# Fitting a minibinder to a GNAT family acetyltransferase

Let us begin with the surface the binder is to cover. It lies on a GNAT family acetyltransferase from Cyanobacteriota, where a helix near the start of the chain runs beside a stretch of sheet and a short helical turn. Aromatic and aliphatic side chains share this patch with serines, threonines and a few charged groups.

Here is the target: MAIAVVRSELSAYDFAIRSIRETVFVTEQGVPVELEMDERDAVCKHVLALVDDYPAGTARLDVLKDGKIGRLAVLTSFRRRGLGRLLMQEIEAIGHEHQLPYLWCHAQKTAVPFYQSIGYSIAGSDFIEAGILHCKMKKHLGEDWVQGSQ

And here is the starting binder, 93 residues long: PITLEELAEKAVEQLKKNGKVDISEPVELDDGDDVVEVSLSFNVSENKDKFFNKLFKGFQKIAKAAKKRSEEEREAILALFFKFVLKMEKRLQ

Folding the sequences together gives this model.
């Protein structure tokens, strides 16, 4: 089993990313399609997780919004294999390359334990977004504190 | 009927030979249990971005017609189309 996380530099990767997001957010979670695809996609950095060359998961980083993480998704058959953590390691590497002091997200409350497990802390009160309970979470990126650093 | 992988190989061969694709084939989606007629018609003379946008729109139509029978079927179709698009993109470089 070979796992790779790649940055979206080819149209084939964009194709796979769109398909994963539609499956997870639109089909499984019922997010309206017009809310899932937004104008920030064109300026975000996108990553794609591959398992034996199968497109399995994705995430995006909005560098221009002070390092906002979004659209973290893993296809059902590939869950519980650590892909979320690997996707976030690459997102954090991109953040470090852009000299961002921290990354942040609006995490669904059910995802809070995942983000805490990779070093994110709650950074605000709960709120409703797209009908789902969220909170802001944040992780400081220091020179000596980069996940996946050896 | 042919597999999605065989369809992708035929499309690559046509592009390489003729600079265009015109395929209409019955395709096995579920190891012979489900057969869908797939038609691909496009011309590679367009710029790279327009070409891949047409492929993406074609995939969306095929995925819609497949009736979403299972997650495993959709993942397999995604994987095959991903390999097809990647192969095409690398050969057009």
């Amino acid at each position: 089993m070979a796992i790779a996380v790649v940055r979206s530099e080819l149209s084939a990767y964009d194709f796979a990313i769109r398909s994963i997001r539609e499956t997870v957010f639109v089909t499984e979670q019922g997010v309206p399609v017009e809310l899932e695809m937004d104008e920030r996609d064109a300026v975000c950095k996108h990553v794609l997780a591959l398992v034996d060359d199968y497109p399995a998961g994705t995430a995006r980083l909005d560098v221009l919004k002070d390092g906002k993480i979004g659209r973290l998704a893993v296809l059902t058959s590939f869950r519980r294999r650590g892909l979320g953590r690997l996707l976030m390691q690459e997102i954090e590497a991109i953040g470090h390359e852009h000299q961002l002091p921290y990354l942040w997200c609006h995490a669904q409350k059910t995802a809070v334990p995942f983000y805490q497990s990779i070093g994110y802390s709650i950074a605000g009160s709960d709120f409703i977004e797209a009908g789902i309970l969220h909170c802001k979470m944040k992780k400081h990126l220091g020179e000596d504190w980069v996940q996946g650093s050896q | 009927p042919i597999t999605l992988e065989e369809l992708a190989e035929k499309a690559v061969e046509q592009l390489k030979k003729n600079g265009k694709v015109d395929i209409s084939e019955p395709v096995e989606l579920d190891d012979g249990d489900d057969v869908v007629e797939v038609s691909l018609s496009f011309n590679v003379s367009e710029n790279k971005d327009k070409f891949f946008n047409k492929l993406f729109k074609g995939f969306q139509k095929i995925a819609k017609a497949a009736k979403k029978r299972s997650e495993e079927e959709r993942e397999a179709i995604l994987a095959l189309f991903f390999k097809f698009v990647l192969k095409m993109e690398k050969r057009l470089q």

Every structure and every effect on binding we discuss comes from computation, and none has been measured. In each trial, a script makes several mutations in the current lead, meaning the best design so far, and we compare the result with that lead. Mutated residues always belong to the binder. Our first lead is the starting design, which cannot be placed on the target with confidence.

## Trial 1

We put aspartate in place of Val38, in the second strand, and lysine in place of Asp49, in the second helix. With the lead unplaced, we cannot say what either original residue touches.

Predicted binding is weaker, and the variant has no reliable position either. Valine suits a strand much better than aspartate does, so the binder's fold may suffer, though the charge reversal at position 49 could also matter.

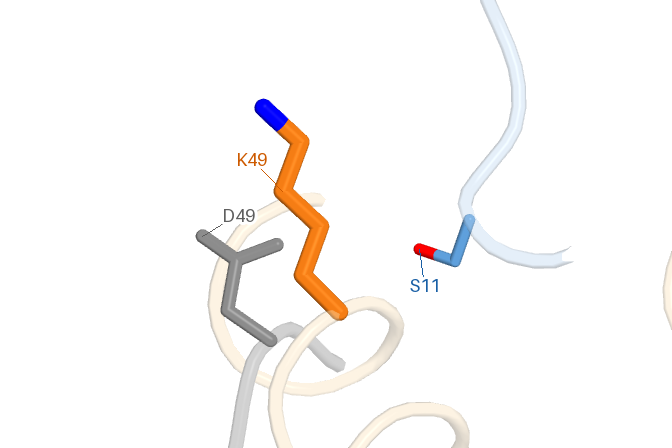
Lysine in place of Asp49 is shown with target Ser11, with the old side chain in gray, the new one in orange and the target in blue. Throughout, dashed lines are the polar contacts of just the one model drawn; only those that persist from model to model count as bonds in the text.

## Trial 2

In the third helix, we try alanine in place of Glu75 and tyrosine in place of Lys83. Neither charged residue has an identifiable partner on the target.

The pair is predicted to weaken binding. No trustworthy arrangement emerges from trading these charges for a methyl group and an aromatic ring, so contacts cannot tell us why.

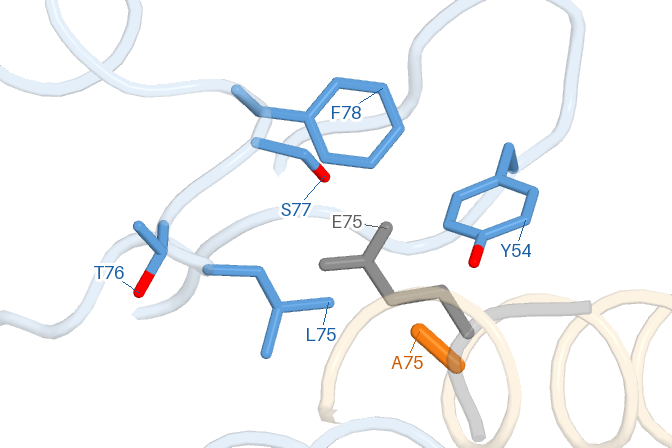
Alanine in place of Glu75 appears with target Tyr54, Leu75, Thr76, Ser77 and Phe78.

## Trial 3

Next come tryptophan in place of Phe82 and tyrosine in place of Leu86. These hydrophobic residues sit a turn apart on the third helix, with their contacts undetermined.

This design is predicted to bind worse, and its placement remains uncertain. Both mutations add bulk and a polar group to the same helical face, which may be hard to accommodate.

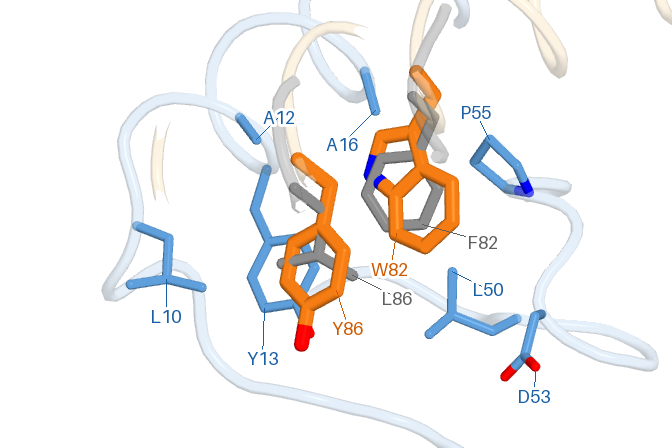
Tryptophan in place of Phe82 and tyrosine in place of Leu86 are drawn with target residues including Ala12, Tyr13, Ala16 and Leu50.

## Trial 4

Now we take glutamine in place of Glu75 and tryptophan in place of Leu86, again with no established contacts to consult. One removes a charge while keeping the shape, and the other introduces a broad ring.

The combination is predicted to be deleterious. We get no dependable view of the complex, and the cause stays open.

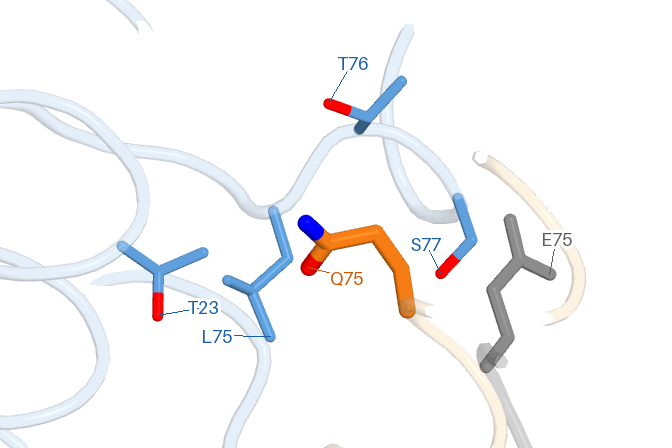
Glutamine in place of Glu75 is shown with target Thr23, Leu75, Thr76 and Ser77, with the old binder overlaid on the new pose.

## Trial 5

Here we have lysine in place of Phe56, in the second helix, with phenylalanine in place of Glu75 and valine in place of Ala79, in the third. What the originals touch is unknown.

Predicted binding is weaker. The second helix becomes more polar and the third more hydrophobic, but without a credible interface we cannot trace the loss to either change.

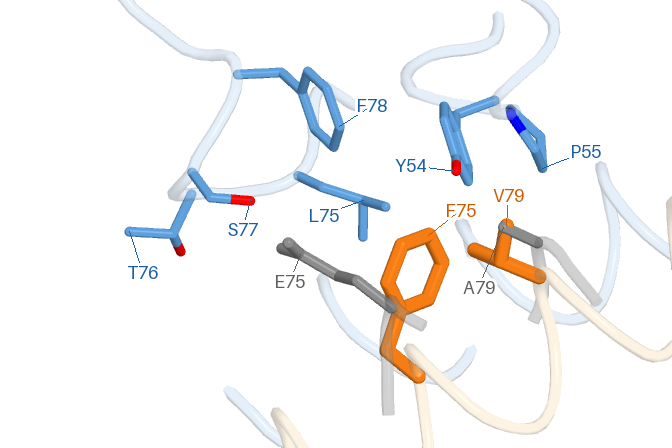
Phenylalanine in place of Glu75 and valine in place of Ala79 appear with target residues including Tyr54, Pro55, Ser77 and Phe78.

## Trial 6

Consider serine in place of Asp49 and tryptophan in place of Phe59, in the second helix, plus histidine in place of Phe82, in the third. None has a defined target partner in the lead.

These mutations are predicted to weaken binding, and the binder is still unplaced. Histidine is smaller and more polar than phenylalanine, so lost hydrophobic surface is one possible cause.

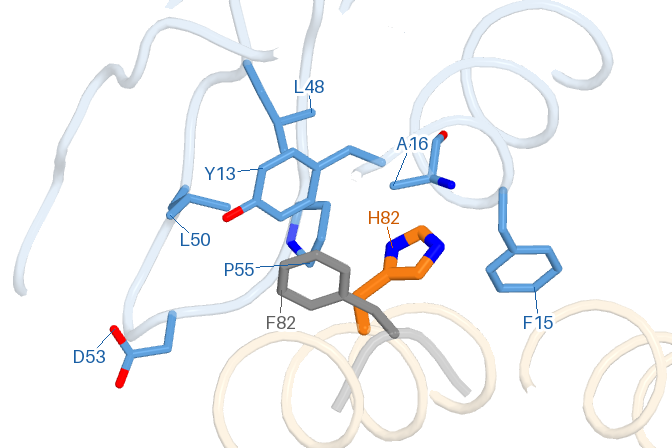
Histidine in place of Phe82 is drawn with target residues including Tyr13, Ala16, Leu48, Leu50 and Pro55.

## Trial 7

We try glutamate in place of Phe59 and isoleucine in place of Gln60, neighbours in the second helix, along with tyrosine in place of Phe82. Their existing contacts are unresolved.

The variant is predicted to bind worse, with no convincing fit to inspect. Swapping the hydrophobic and polar character of adjacent positions might disturb how the helix settles against the rest of the binder.

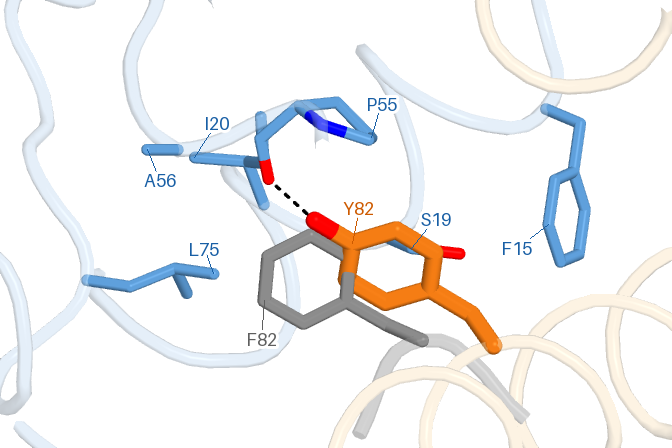
Tyrosine in place of Phe82 is shown with target residues including Phe15, Ser19, Ile20 and Pro55, with the old binder superimposed on the new pose.

## Trial 8

This time it is leucine in place of Glu75 and aspartate in place of Glu89, toward opposite ends of the third helix. Neither glutamate can be assigned a contact.

Together they are predicted to be deleterious. One acid turns hydrophobic and the other shortens by a carbon, but the modelled complex is too uncertain to explain the result.

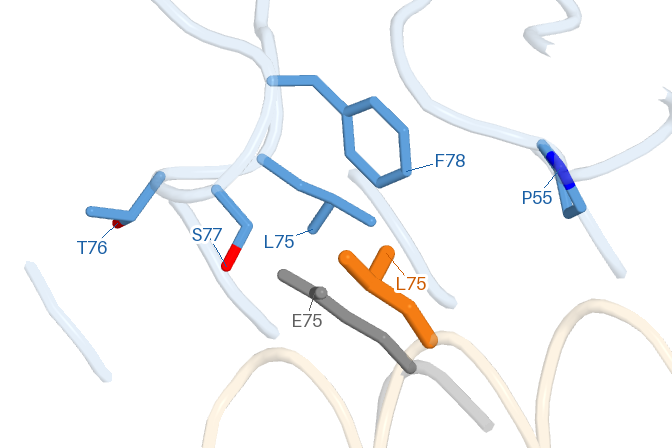
Leucine in place of Glu75 appears with target Pro55, Leu75, Thr76, Ser77 and Phe78.

## Trial 9

We put asparagine in place of Lys68, in a loop, with alanine in place of Leu78 and tyrosine in place of Ala79, in the third helix. We have no firm contacts for any of them.

Predicted binding is weaker, and the position on the target stays unresolved. Moving bulk along by one residue points it in a different direction around the helix, which may be unhelpful here.

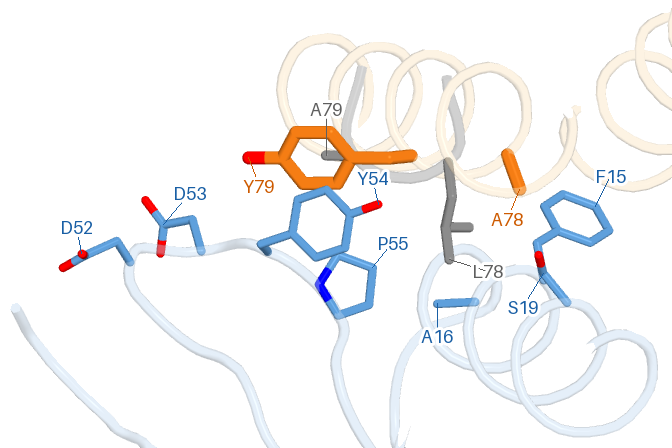
Alanine in place of Leu78 and tyrosine in place of Ala79 are drawn with target residues including Phe15, Ser19, Tyr54 and Pro55.

## Trial 10

The mutations are aspartate in place of Phe56 and leucine in place of Phe59, in the second helix, and serine in place of Glu71, in the third. Their partners are likewise unknown.

This set is predicted to weaken binding. Removing two aromatic rings from one face could cost useful packing, although no reliable complex is available to check. The starting design remains the current lead.

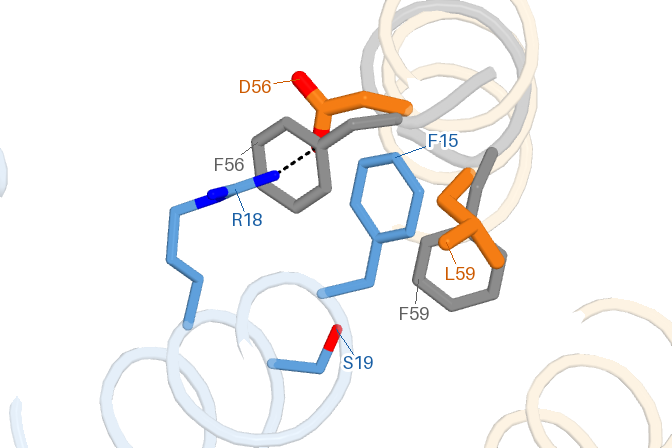
Aspartate in place of Phe56 and leucine in place of Phe59 appear with target Phe15, Arg18 and Ser19.

## Trial 11

Now we take histidine in place of Arg74 and alanine in place of Val85. Both shorten side chains on the third helix whose contacts we cannot assign.

Predicted binding is much stronger, and the binder takes up a well-defined position. His74 rests against target Thr23 and forms a hydrogen bond with it, while Ala85 meets target Ala12. Plausibly, the small alanine lets the two helices approach closely, and histidine fits beside the threonine more easily than a long, charged arginine. Alanine also favors a helix more than valine does. We cannot divide the credit, and both mutations go forward in the new lead.

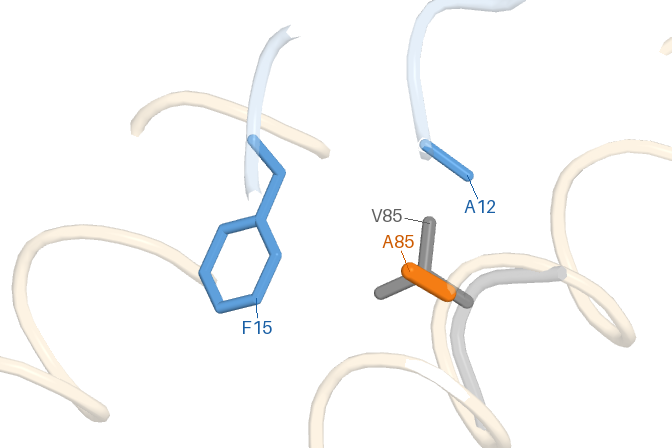
Alanine in place of Val85 is shown with target Ala12 and Phe15.

## Trial 12

We try phenylalanine in place of Leu78, leucine in place of Ala85 and methionine in place of Leu86. In the current lead, Leu78 lies against target Phe15, Ser19 and Pro55, and the other two touch target Ala12.

The design is predicted to bind far worse and loses its defined position. Crowding is a reasonable inference, since binder positions 78 and 85 both grow where the surfaces already meet.

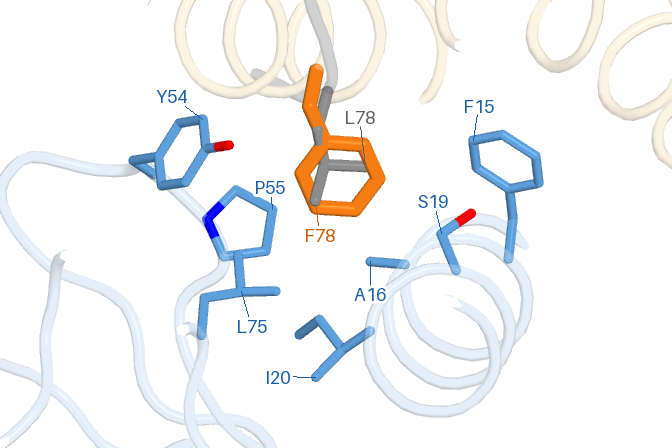
Phenylalanine in place of Leu78 is drawn with target residues including Phe15, Ala16, Ser19 and Pro55.

## Trial 13

Next are leucine in place of Phe56 and glutamine in place of Glu89. Phe56 spreads across target Phe15, Arg18, Ser19 and Glu22. Glu89 touches target Leu10 and Ser11 and makes hydrogen bonds to the backbone of target Ser11 and Ala12.

The pair is predicted to be strongly deleterious, leaving no dependable contacts to read. Leucine lacks the ring's flat surface. Glutamine lacks the negative charge that suits the beginning of a helix, where backbone NH groups are exposed. Either loss, or both, could be responsible.

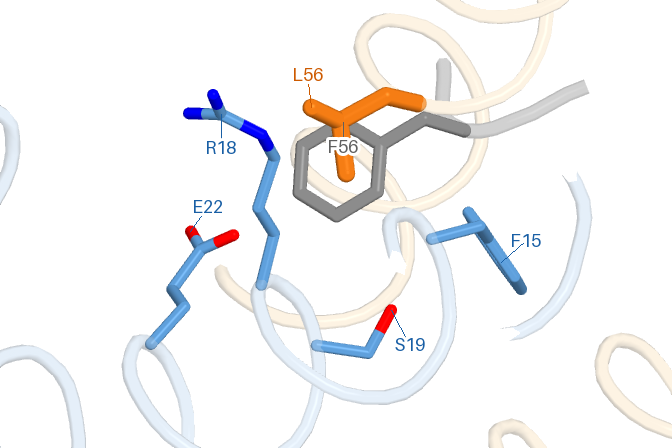
Leucine in place of Phe56 appears with target Phe15, Arg18, Ser19 and Glu22.

## Trial 14

Here we combine methionine in place of Glu75, leucine in place of Ala85 and methionine in place of Leu86. Glu75 hydrogen-bonds to the side chain and backbone of target Ser77 and leans on target Phe78. Ala85 and Leu86 contact target Ala12.

Predicted binding is much weaker, and the placement becomes uncertain again. Methionine cannot reproduce glutamate's hydrogen bonds. However, the other two mutations also appear in trial 12, so that shared pair may be enough to explain the loss.

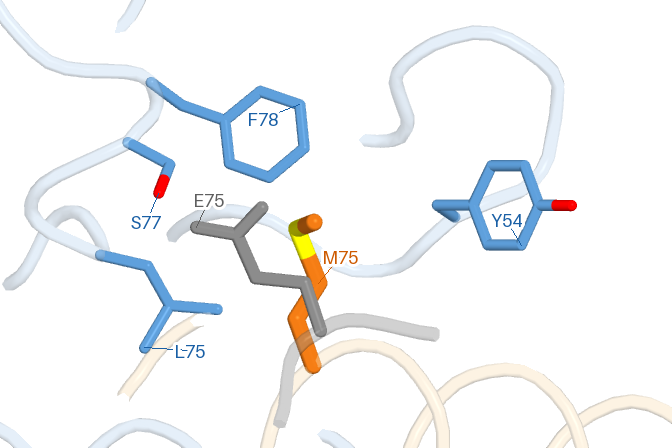
Methionine in place of Glu75 is shown with target Tyr54, Leu75, Ser77 and Phe78.

## Trial 15

We put phenylalanine in place of Lys48 and alanine in place of Asn53, in the second helix, and tryptophan in place of Phe81, in the third. Lys48 only grazes target Ser11, Asn53 hydrogen-bonds to target Arg18, and Phe81 sits against target Phe15.

This variant is predicted to bind worse. The new rings reach no additional partners, and Ala53 gives up the hydrogen bond. Elsewhere, binder Gln60 leaves target Glu22, while target Thr23 loses its contact with binder Lys67 and its hydrogen bond to binder His74. The missing polar interactions probably contribute, perhaps with a small shift of the binder.

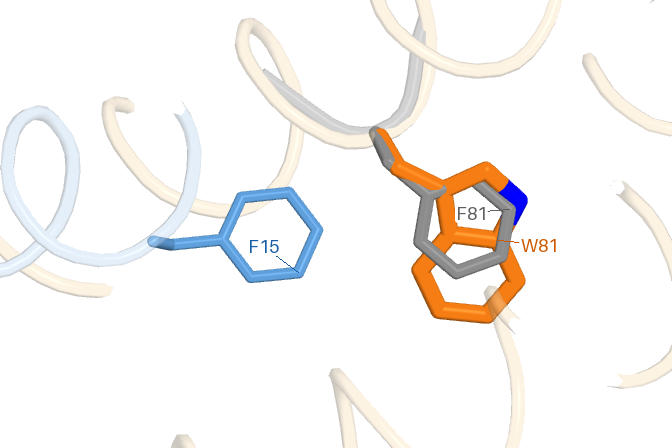
Tryptophan in place of Phe81 is drawn with target Phe15.

## Trial 16

Consider tyrosine in place of Phe56, phenylalanine in place of Leu78 and methionine in place of Phe81. All three originals gather around target Phe15, and the first two also reach target Ser19.

The mutations are predicted to weaken binding greatly, and the binder can no longer be located reliably. Each looks conservative, yet together they add a hydroxyl, enlarge one side chain and make another more flexible. This suggests that shape matters around target Phe15, beyond simple hydrophobicity.

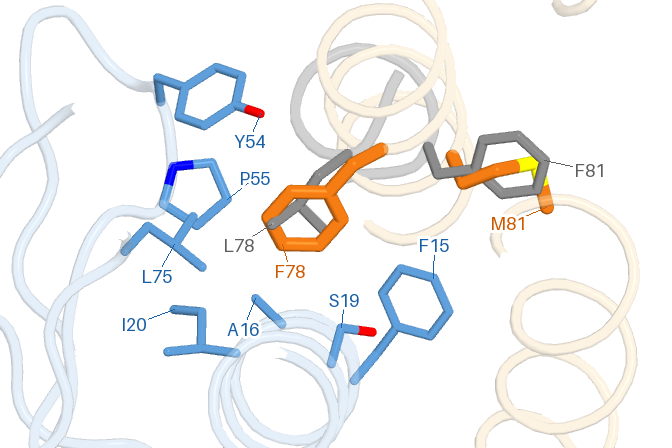
Phenylalanine in place of Leu78 and methionine in place of Phe81 appear with target residues including Phe15, Ala16, Ser19 and Pro55.

## Trial 17

We try isoleucine in place of Ala11, leucine in place of Ala63 and aspartate in place of Glu89. The alanines, in the binder's first and second helices, have no consistent contact with the target. Glu89 touches target Leu10 and Ser11 and bonds to the backbone of target Ser11 and Ala12.

The design is predicted to bind far better, and all three mutations join the current lead. Asp89 keeps the same partners with a shorter side chain, while binder Ile11 and Leu63 stay out of the interface. Binder Leu86 gains a contact with target Tyr13. Meanwhile, binder Lys67 leaves target Thr23 and Thr27, and binder Glu75 loses its bond to the backbone of target Ser77.

The shorter acid may draw this end of the helix closer, and the larger hydrophobic residues may firm up the binder's own core. Neither idea is tested alone. Recall that Asp89 is also part of the weaker prediction in trial 8, with a different companion and a different lead.

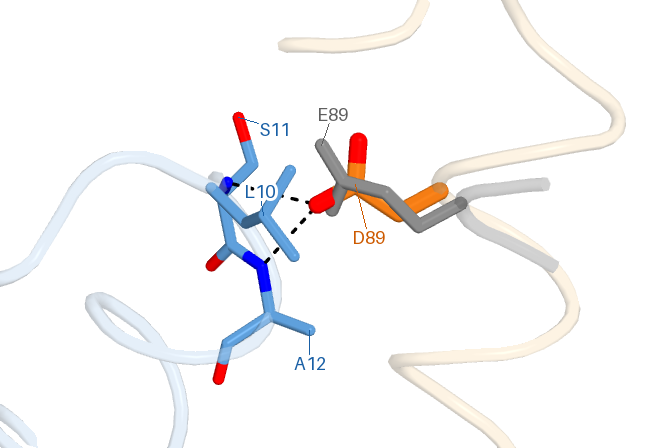
Aspartate in place of Glu89 is shown with target Leu10, Ser11 and Ala12.

## Trial 18

Now we take alanine in place of Phe56 and leucine in place of Ala85. In the current lead, Phe56 covers target Phe15, Arg18 and Ser19, and Ala85 meets target Ala12.

Predicted binding is much weaker, so neither mutation is kept. Ala56 reaches only target Phe15, while Leu85 touches target Ala12 and Phe15. Binder Phe52 and Leu55 lose hold of target Ala12 and Phe15 respectively, and binder Asn53 loses its bond to target Arg18. Binder Lys64 gains a salt bridge with target Glu22, but binder Glu71 approaches the like charge of target Glu28. A gap at one position and extra bulk at the other may tilt the binder out of its fit.

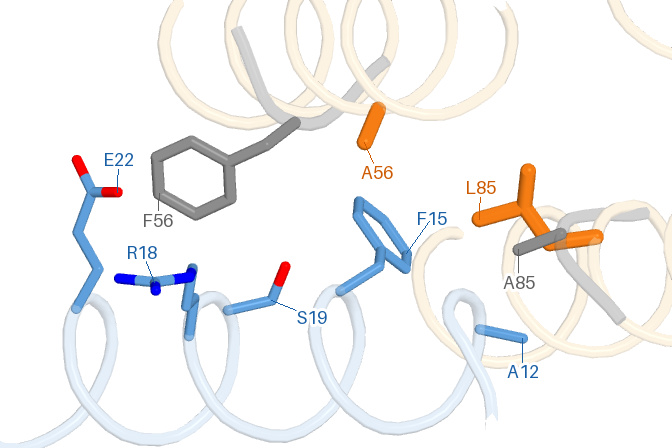
Alanine in place of Phe56 and leucine in place of Ala85 are drawn with target Ala12, Phe15, Arg18, Ser19 and Glu22.

## What this target wants from a binder

The best design overall comes from trial 17 and is predicted to bind far better than the start. It carries His74 and Ala85 from trial 11, together with Ile11, Leu63 and Asp89.

Here is its sequence: PITLEELAEKIVEQLKKNGKVDISEPVELDDGDDVVEVSLSFNVSENKDKFFNKLFKGFQKILKAAKKRSEEEHEAILALFFKFALKMDKRLQ

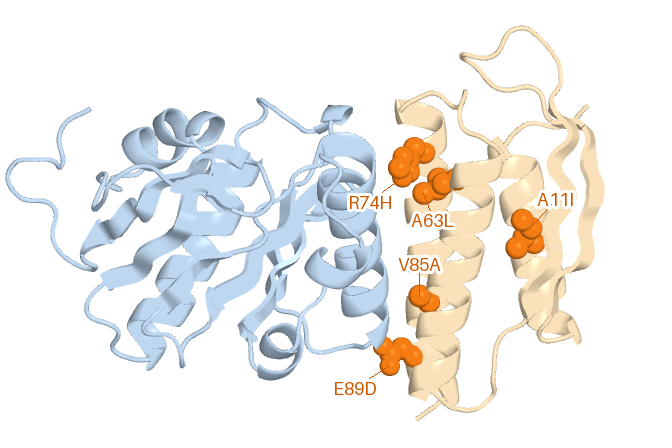
The whole final complex shows the target in pale blue and the binder in pale orange, with side chains that differ from the start as orange spheres.

The predictions favor a hydrophobic face built from the binder's second and third helices. Binder Leu55, Phe56, Phe59, Leu78 and Phe81 surround target Phe15. Binder Phe82 nestles among target Ala12, Tyr13, Ala16, Leu48, Leu50 and Pro55, with binder Ala79 against target Tyr54. Opposite target Ala12, the favored arrangement is a small alanine at binder position 85, flanked by Phe52 and Leu86.

Around that centre, the predictions favor polar side chains on the binder: a short acid at 89 for the backbone of target Ser11 and Ala12, asparagine at 53 for target Arg18, histidine at 74 against target Thr23, and glutamate at 75 for target Ser77. Larger hydrophobic residues at binder positions 11 and 63 may help from outside the interface.

The predictions disfavor combinations that enlarge binder positions 78 or 85, replace the phenylalanines at 56 or 81, or strip away the polar partners at the rim. Because every trial changes several residues, each preference remains an inference. Taken together, they favor keeping the close fit around target Phe15, leaving room for target Ala12, and offering an acid to the beginning of that target helix.